Substitutions in an antibody Fv designed against a Gordonvirus helix-turn-helix protein

The target was a helix-turn-helix DNA-binding domain protein from Gordonvirus, with the sequence: MGKSSPTKLQLKHIPNHKLLAIMHQFQEHSRNDTVHFSVLKLWLCPPIPEKLLLRKLQTLEDKRWIESYGPAGRLYRAVIR

The starting Fv, numbered sequentially along each chain, was: VH: QVQLQESGPGLVKPSETLSLTCTVSGFLVKDYSWHWVRQAPGKGLEWLGVIELLGNAYYNTPFTSRLTISVDTSKNQFSLKLSSVTAADTAVYYCARRSLHSLAHWGQGTLVTVSS VL: EIVLTQSPDFQSVTPKEKVTITCRASQSVSDDLHWYQQKPDQSPKLLIKHADDLESGIPSRFSGSGSGTDFTLTINSLEAEDAATYYCQQSYGDTLTFGQGTKLEIK

Here is the predicted structure of the unmutated complex.
């Protein structure tokens, strides 16, 4: 049982457009126009809880605003600005 | 909603090629990554492989020499071919769509029996 | 290859009791472990993703915990419809693998 993560006094979630902008930024510096989940996690968590990031990525994929690649689907490409 | 339906011959002779098709409705096959998973009678689930949006396929190690997964965007289908089958390849074959990192959508499964 | 070993292989359980199923990975899979339920003659159904995130539509009596190599699926008050085989599955490595399964039956 460890300390709990910061709660509602921290950023509760990242807006869609901000996450997409961050993904595009990393994509522009990659050879494959993609960004790996581990990069997003390292950049955003902390302060964003990992579960929040995962839920947001699920939402963006459901909207087809991002695509996922790789055997486990951990490489992403934002396709909507 | 996404609906997936496996189809193909239920009986395949040893040494021949097992060929299955998954028909997708509700979504375009070109927009997602698609998996094949199988389950021998009375046994557990075994991941076979995936085809992703760019057309790259990744196969579980035991199947790299025998397995091909492909997409037909005009029919909104993806397919599996497993060559040189033996009785050990008798199983229920499932197609599935990955949602983020997990397999949230599955077909009904189709039994393929490998027998003389 | 990352091997997932579930325990127990089989468990016979009285309704309303708490059930615990474990999954041990041969190497760390971080939080990239998912749980599925499969009833006889049915397709697997996703229950829990990323160790502890309950899938939409799944009853709250199901919960998951763990990270790294040791993971647990808990059913806090077993219902008759929970009789099924349960599988863990990892998506950390280059290939996806499943545990061997845990069959739950109702006494």
């Amino acid at each position: 049982m460890g300390k709990s993560s910061p709660t509602k006094l921290q950023l509760k979630h990242i807006p869609n457009h901000k996450l997409l902008a961050i993904m595009h930024q990393f994509q522009e510096h990659s050879r494959n126009d993609t960004v790996h989940f581990s990069v997003l996690k390292l950049w955003l968590c902390p302060p964003i809880p990992e579960k929040l990031l995962l839920r947001k990525l699920q939402t963006l994929e459901d909207k087809r605003w991002i695509e996922s690649y790789g055997p486990a689907g951990r490489l992403y490409r934002a396709v909507i600005r | 909603q996404v609906q997936l339906q496996e189809s193909g011959p239920g009986l395949v002779k040893p040494s021949e090629t097992l060929s299955l098709t998954c028909t997708v409705s509700g979504f375009l096959v070109k927009d997602y990554s698609w998996h094949w998973v199988r389950q021998a009678p009375g046994k557990g689930l075994e991941w076979l492989g995936v085809i992703e949006l760019l057309g790259n396929a990744y196969y579980n190690t035991p199947f790299t020499s025998r397995l091909t997964i492909s997409v037909d965007t005009s029919k909104n289908q993806f397919s599996l071919k497993l060559s040189s089958v033996t009785a050990a390849d008798t199983a229920v074959y499932y197609c599935a769509r990955r949602s983020l990192h997990s397999l949230a959508h599955w077909g009904q499964g189709t039994l393929v029996t490998v027998s003389s | 290859e990352i091997v997932l070993t579930q325990s127990p292989d089989f468990q016979s359980v009285t309704p309303k009791e708490k059930v615990t199923i474990t999954c041990r990975a041969s190497q760390s899979v971080s939080d990239d472990l998912h749980w599925y339920q499969q009833k006889p003659d049915q397709s697997p159904k996703l229950l829990i993703k990323h160790a502890d995130d309950l899938e939409s539509g799944i009853p709250s009596r199901f919960s998951g915990s763990g990270s790294g190599t040791d993971f647990t699926l808990t059913i806090n008050s077993l219902e008759a419809e929970d009789a099924a085989t349960y599988y863990c599955q990892q998506s950390y490595g280059d290939t996806l693998t499943f545990g061997q399964g845990t069959k739950l039956e109702i006494k």

Nothing was measured experimentally; all structures and effects on binding were computational predictions.

The first mutant carried VH Glu52Asn in CDR-H2. In the starting design, which served as the initial baseline, the glutamate lay against target Tyr69 and hydrogen-bonded to the Gly70 backbone. The mutant was predicted to be a far weaker binder and was set aside. Its pose was too uncertain to interpret, so the loss of either charge or reach could have been responsible.

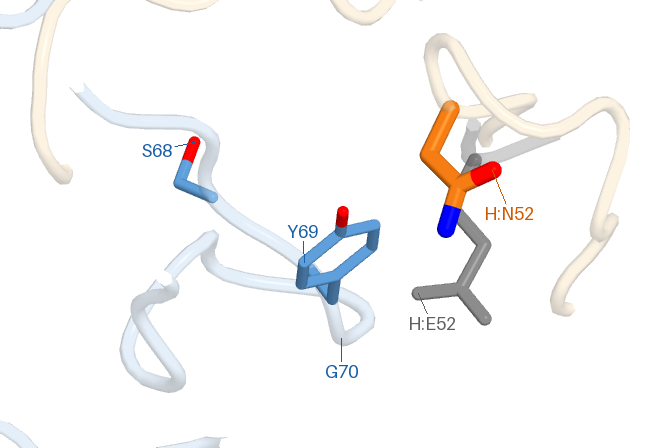
VH Glu52Asn, with the old side chain in gray, the new one in orange and target Ser68, Tyr69 and Gly70 in blue. In every panel, a dashed line is a polar contact in that particular model; the text follows the consensus of the predictions, so the two can differ.

VH Tyr58Arg replaced a CDR-H2 ring that rested on target Gly70 and Pro71. There was reason to expect weaker binding, and tyrosine was retained. No reliable pose emerged, but a flat ring plausibly suited this glycine-proline surface better than a flexible, charged chain.

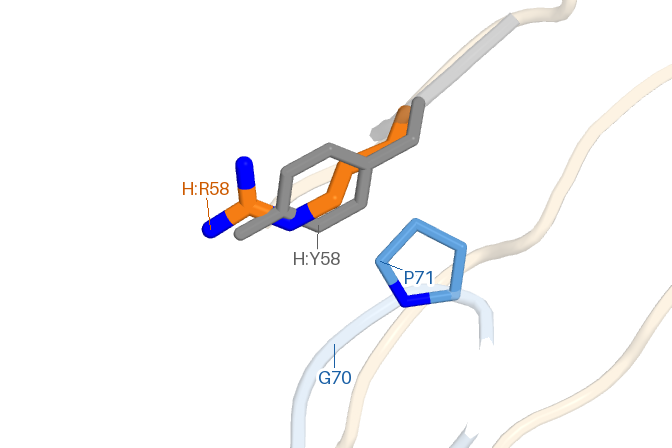
VH Tyr58Arg beside target Gly70 and Pro71.

VL Asp53Leu altered a CDR-L2 residue that formed a salt bridge with target Arg55. In its presence, modelled binding appeared unaffected, and the baseline stood. The leucine leaned on target Lys51, and this packing may have offset the lost charge pair.

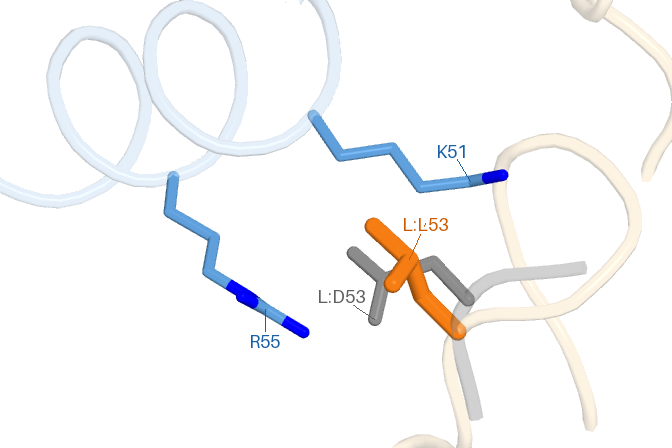
VL Asp53Leu with target Lys51 and Arg55.

VH Leu54Arg changed a CDR-H2 side chain in contact with target Tyr69. The mutant was a stronger predicted binder and became the baseline. Arginine kept the packing against Tyr69 and added a hydrogen bond to it, although it approached the like charge of target Arg77. A polar group able to lie along the ring probably suited this site better than pure hydrocarbon.

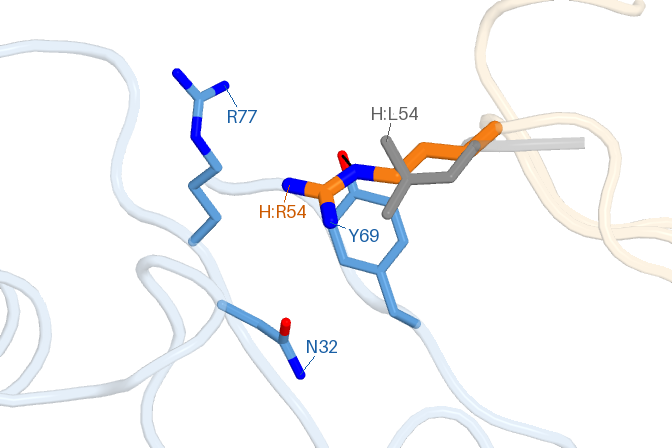
VH Leu54Arg with target Asn32, Tyr69 and Arg77.

VL Gly93Ser added a side chain where CDR-L3 only grazed target Ala72. The substitution was expected to strengthen binding and was carried forward. Serine made no closer contact, but VL Asp94 now met target Pro71, while VH His101 lost contact with target Phe37. The serine's own contacts did not explain the gain, which may have reflected a less flexible loop.

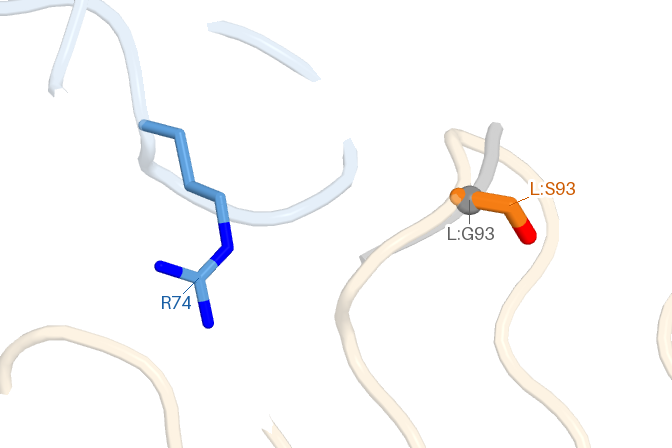
VL Gly93Ser near target Arg74.

VH Glu52Gln put an amide of similar size in place of the acid that engaged target Tyr69 and the Gly70 backbone. With glutamine present, computed binding appeared greatly diminished, and the mutant was dropped. Yet those interactions survived, with added packing against Gly70, and VH Trp47 and VL Leu96 reached target Pro71. Together with the asparagine result, this suggested that the negative charge mattered, even without an evident salt bridge.

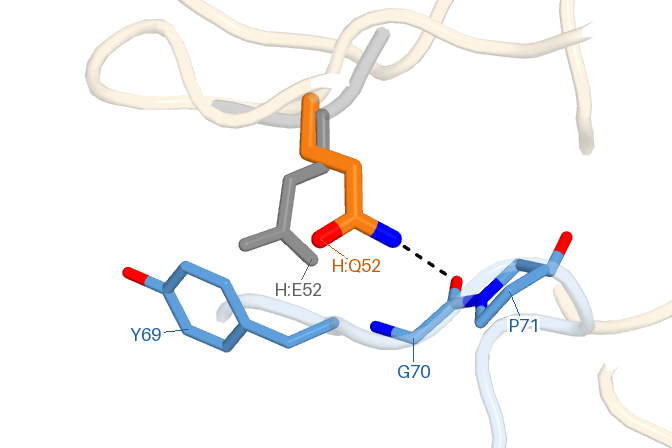
VH Glu52Gln with target Tyr69, Gly70 and Pro71.

VH Arg54Thr replaced the arginine, which in the current baseline covered target Tyr69, hydrogen-bonded to the Asn32 backbone and sat near Arg77. This variant was predicted to be a weaker binder, so arginine stayed. Threonine kept only the Tyr69 contact, while VH Leu53 gained packing with target Tyr69 and VL Lys49 with target Gln58. A short, branched side chain may have fitted the ring less well.

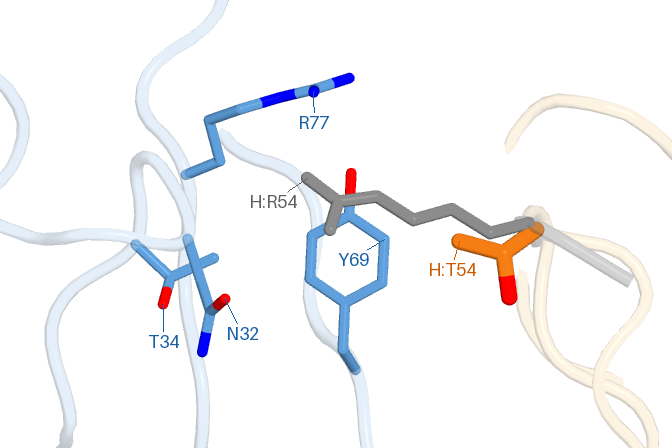
VH Arg54Thr with target Asn32, Thr34, Tyr69 and Arg77.

VH Arg98Glu reversed the charge of a CDR-H3 residue that hydrogen-bonded to target Ser68 and ran along Ala72 and Gly73. There was reason to expect much weaker binding, and the substitution was not kept. The complex could not be modelled with confidence. A carboxylate would presumably be unable to replace arginine as a hydrogen-bond donor to this stretch of the target.

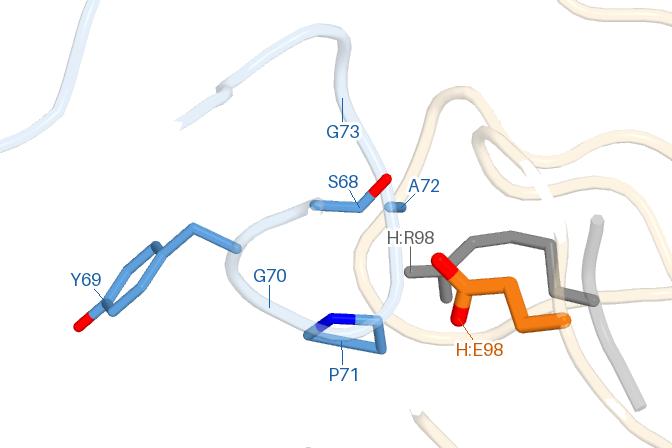
VH Arg98Glu beside the target segment from Ser68 to Gly73.

VL Asp53Tyr placed an aromatic ring at the position salt-bridged to target Arg55. In its presence, predicted binding appeared enhanced, and the mutant became the baseline. Tyrosine lay against Arg55; elsewhere, VH Leu53 gained contact with target Tyr69, and VH Arg98 bonded to the backbone of target Gly70 and Pro71. Since leucine had been neutral, the benefit probably came from the ring's fit against arginine more than from hydrophobicity alone.

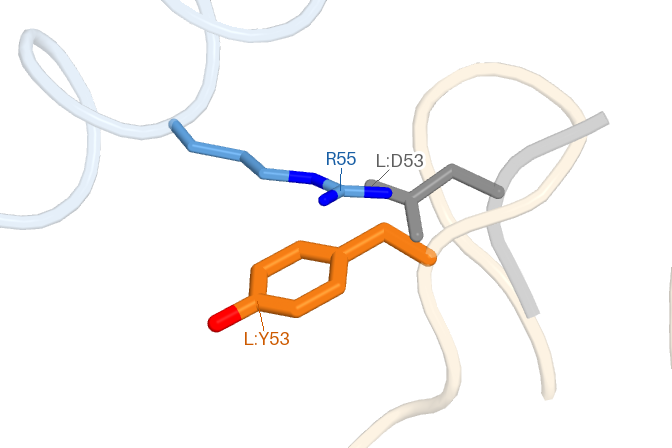
VL Asp53Tyr with target Arg55.

VL Asp31Tyr replaced a CDR-L1 aspartate that touched and salt-bridged target Lys51 and lay near the like charge of Glu50. The mutant was computed to be a stronger binder and was adopted. The ring spread across target Glu50, Lys51 and Leu54, although VL Asp52 lost its packing with Lys51 and VL Asp32 now lay near Glu50. Broader coverage of the helix, with no acid at VL position 31, apparently outweighed the lost salt bridge.

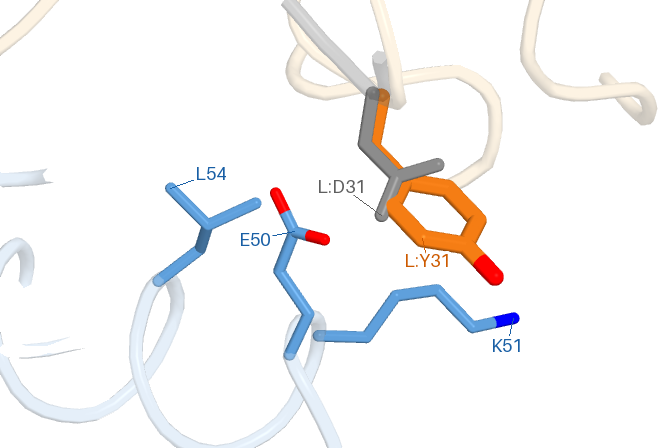
VL Asp31Tyr with target Glu50, Lys51 and Leu54.

VH Arg98Tyr exchanged the arginine that now bonded to the backbone of target Gly70 and Pro71 and contacted Ala72 and Gly73. Binding was expected to be far weaker, and the baseline was unchanged. Tyrosine engaged only Ala72, through packing and a backbone hydrogen bond. VH His101 lost its hold on target Gly73 and VH Leu100 its packing with target Glu61, and new hydrogen bonds from VH Ser99 and VL Lys49 did not compensate. The target loop seemed to need arginine's reach, donor groups or positive charge.

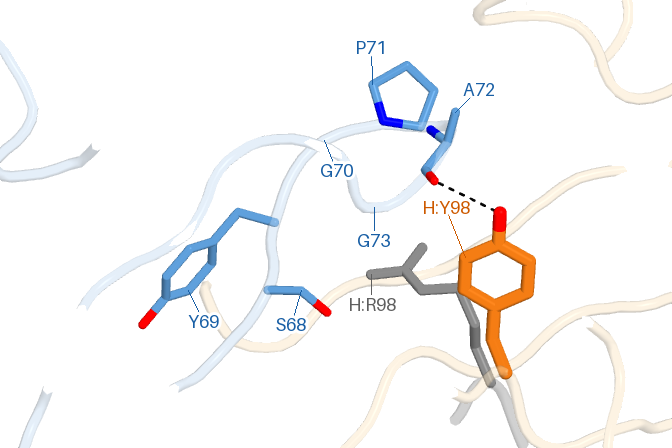
VH Arg98Tyr beside target residues Ser68 to Gly73.

VH Glu52Asp shortened the acid that contacted target Tyr69 and the Gly70 backbone. With aspartate present, predicted binding appeared unaffected, and glutamate was retained. Both interactions persisted. That either acid served while both amides fared poorly pointed to charge, more than length, as the requirement.

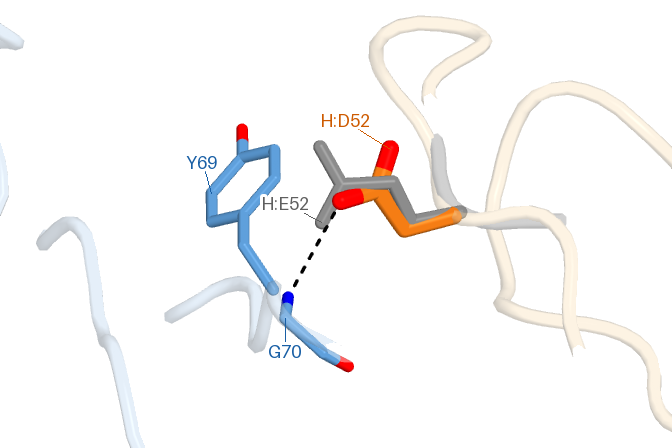
VH Glu52Asp with target Tyr69 and Gly70.

VL Ser30Asn altered a CDR-L1 residue hydrogen-bonded to target Glu50. The mutant was predicted to be about as effective a binder as the baseline and was not adopted. Asparagine merely brushed target Lys41 and Glu50, suggesting that the serine's bond contributed little.

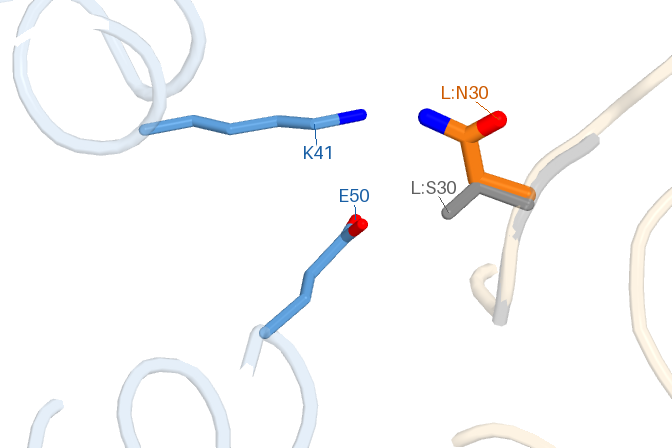
VL Ser30Asn with target Lys41 and Glu50.

VL Tyr92His changed a CDR-L3 residue that rested against target Arg74 and bonded to it through its own backbone. There was reason to expect neither stronger nor weaker binding, and tyrosine stayed. Histidine made only marginal contact with Arg74, while VL Asp32 was no longer close to target Glu50. Either the tyrosine's contacts were dispensable or reduced repulsion balanced their loss.

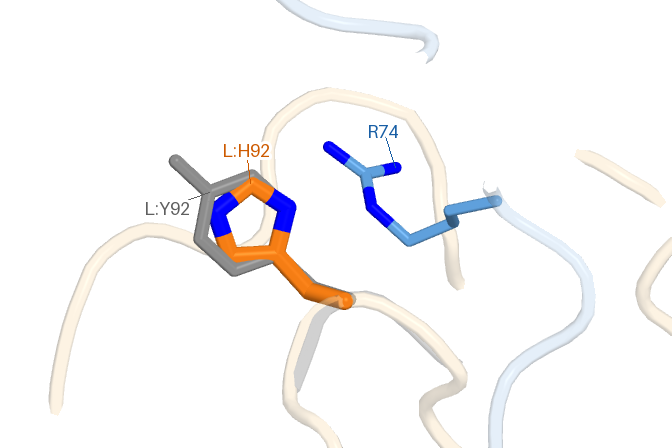
VL Tyr92His with target Arg74.

VH Arg54Asn replaced the arginine that lay on target Tyr69, bonded to the Asn32 backbone and neighboured Arg77. In its presence, modelled binding appeared essentially unchanged, and the baseline stood. Asparagine kept only the Tyr69 contact. VH Tyr58 lost packing with target Gly70 and VL Tyr31 with target Leu54, and VL Asp32 no longer approached target Glu50. Neither the positive charge nor the hydrogen bond therefore seemed essential. A planar polar group may have set arginine and asparagine apart from leucine and threonine, but the contacts did not establish this.

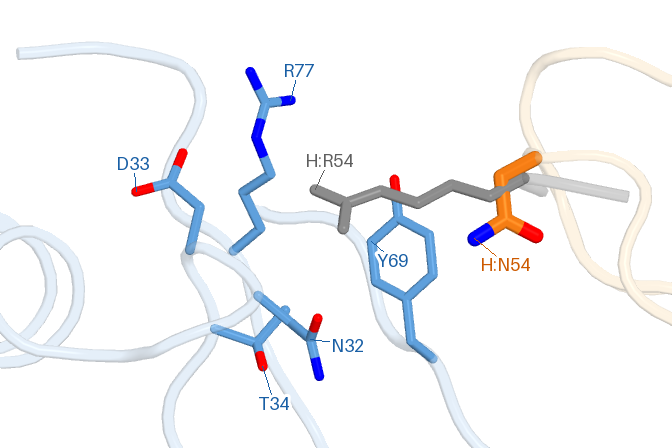
VH Arg54Asn with target Asn32, Asp33, Thr34, Tyr69 and Arg77.

VH Tyr32Asn replaced a CDR-H1 ring that scarcely reached target Arg64. This variant was an equally effective binder by prediction and was not carried forward. Asparagine hydrogen-bonded to Arg64, but VH Asp31 lost its packing and salt bridge there, and the like charge of VH Arg97 came close. These changes probably cancelled out.

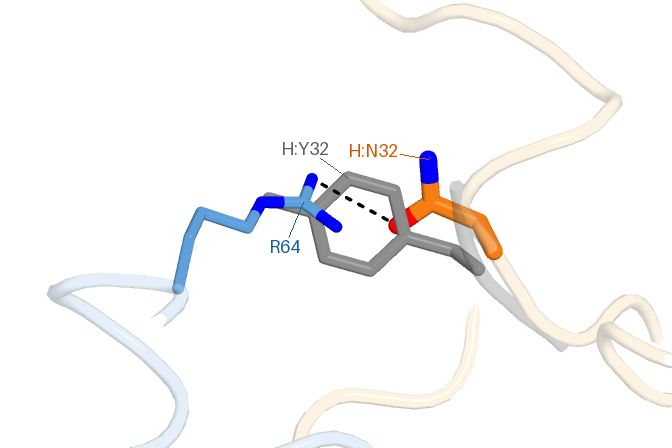
VH Tyr32Asn with target Arg64.

The best design carried VH Leu54Arg + VL Asp31Tyr + VL Asp53Tyr + VL Gly93Ser. It was predicted to bind far more strongly than the starting design, with a confidently modelled interface. Its sequence was: VH: QVQLQESGPGLVKPSETLSLTCTVSGFLVKDYSWHWVRQAPGKGLEWLGVIELRGNAYYNTPFTSRLTISVDTSKNQFSLKLSSVTAADTAVYYCARRSLHSLAHWGQGTLVTVSS VL: EIVLTQSPDFQSVTPKEKVTITCRASQSVSYDLHWYQQKPDQSPKLLIKHADYLESGIPSRFSGSGSGTDFTLTINSLEAEDAATYYCQQSYSDTLTFGQGTKLEIK

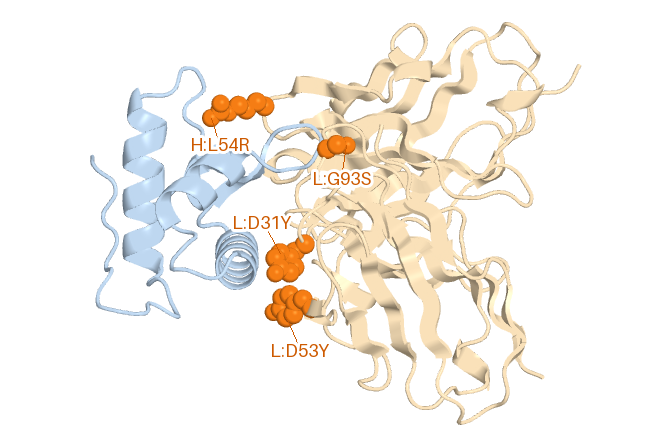
The whole final complex, with the target in pale blue, the Fv in pale orange and the side chains that differ from the start as orange spheres.

Overall, the predictions favoured a binder anchored on the target strand and loop from Tyr69 to Gly73. This called for an acid of either length at VH 52, arginine at VH 98 and tyrosine in preference to arginine at VH 58. Arginine or asparagine did best at VH 54, and serine was preferred to glycine at VL 93. On the target helix spanning Glu50 to Arg55, tyrosines at VL 31 and VL 53 were favoured over salt-bridging aspartates. VH Leu100 against target Leu57, Gln58, Glu61 and Tyr76, VH His101 against target Gly73 and Tyr76, and VL Asp32 paired with target Arg74 also contributed contacts, although none was varied. VL 30, VL 92 and VH 32 each tolerated the one alternative tried. The predictions weighed most heavily against a neutral amide at VH 52 and against glutamate or tyrosine at VH 98, even where such a mutant gained contacts elsewhere.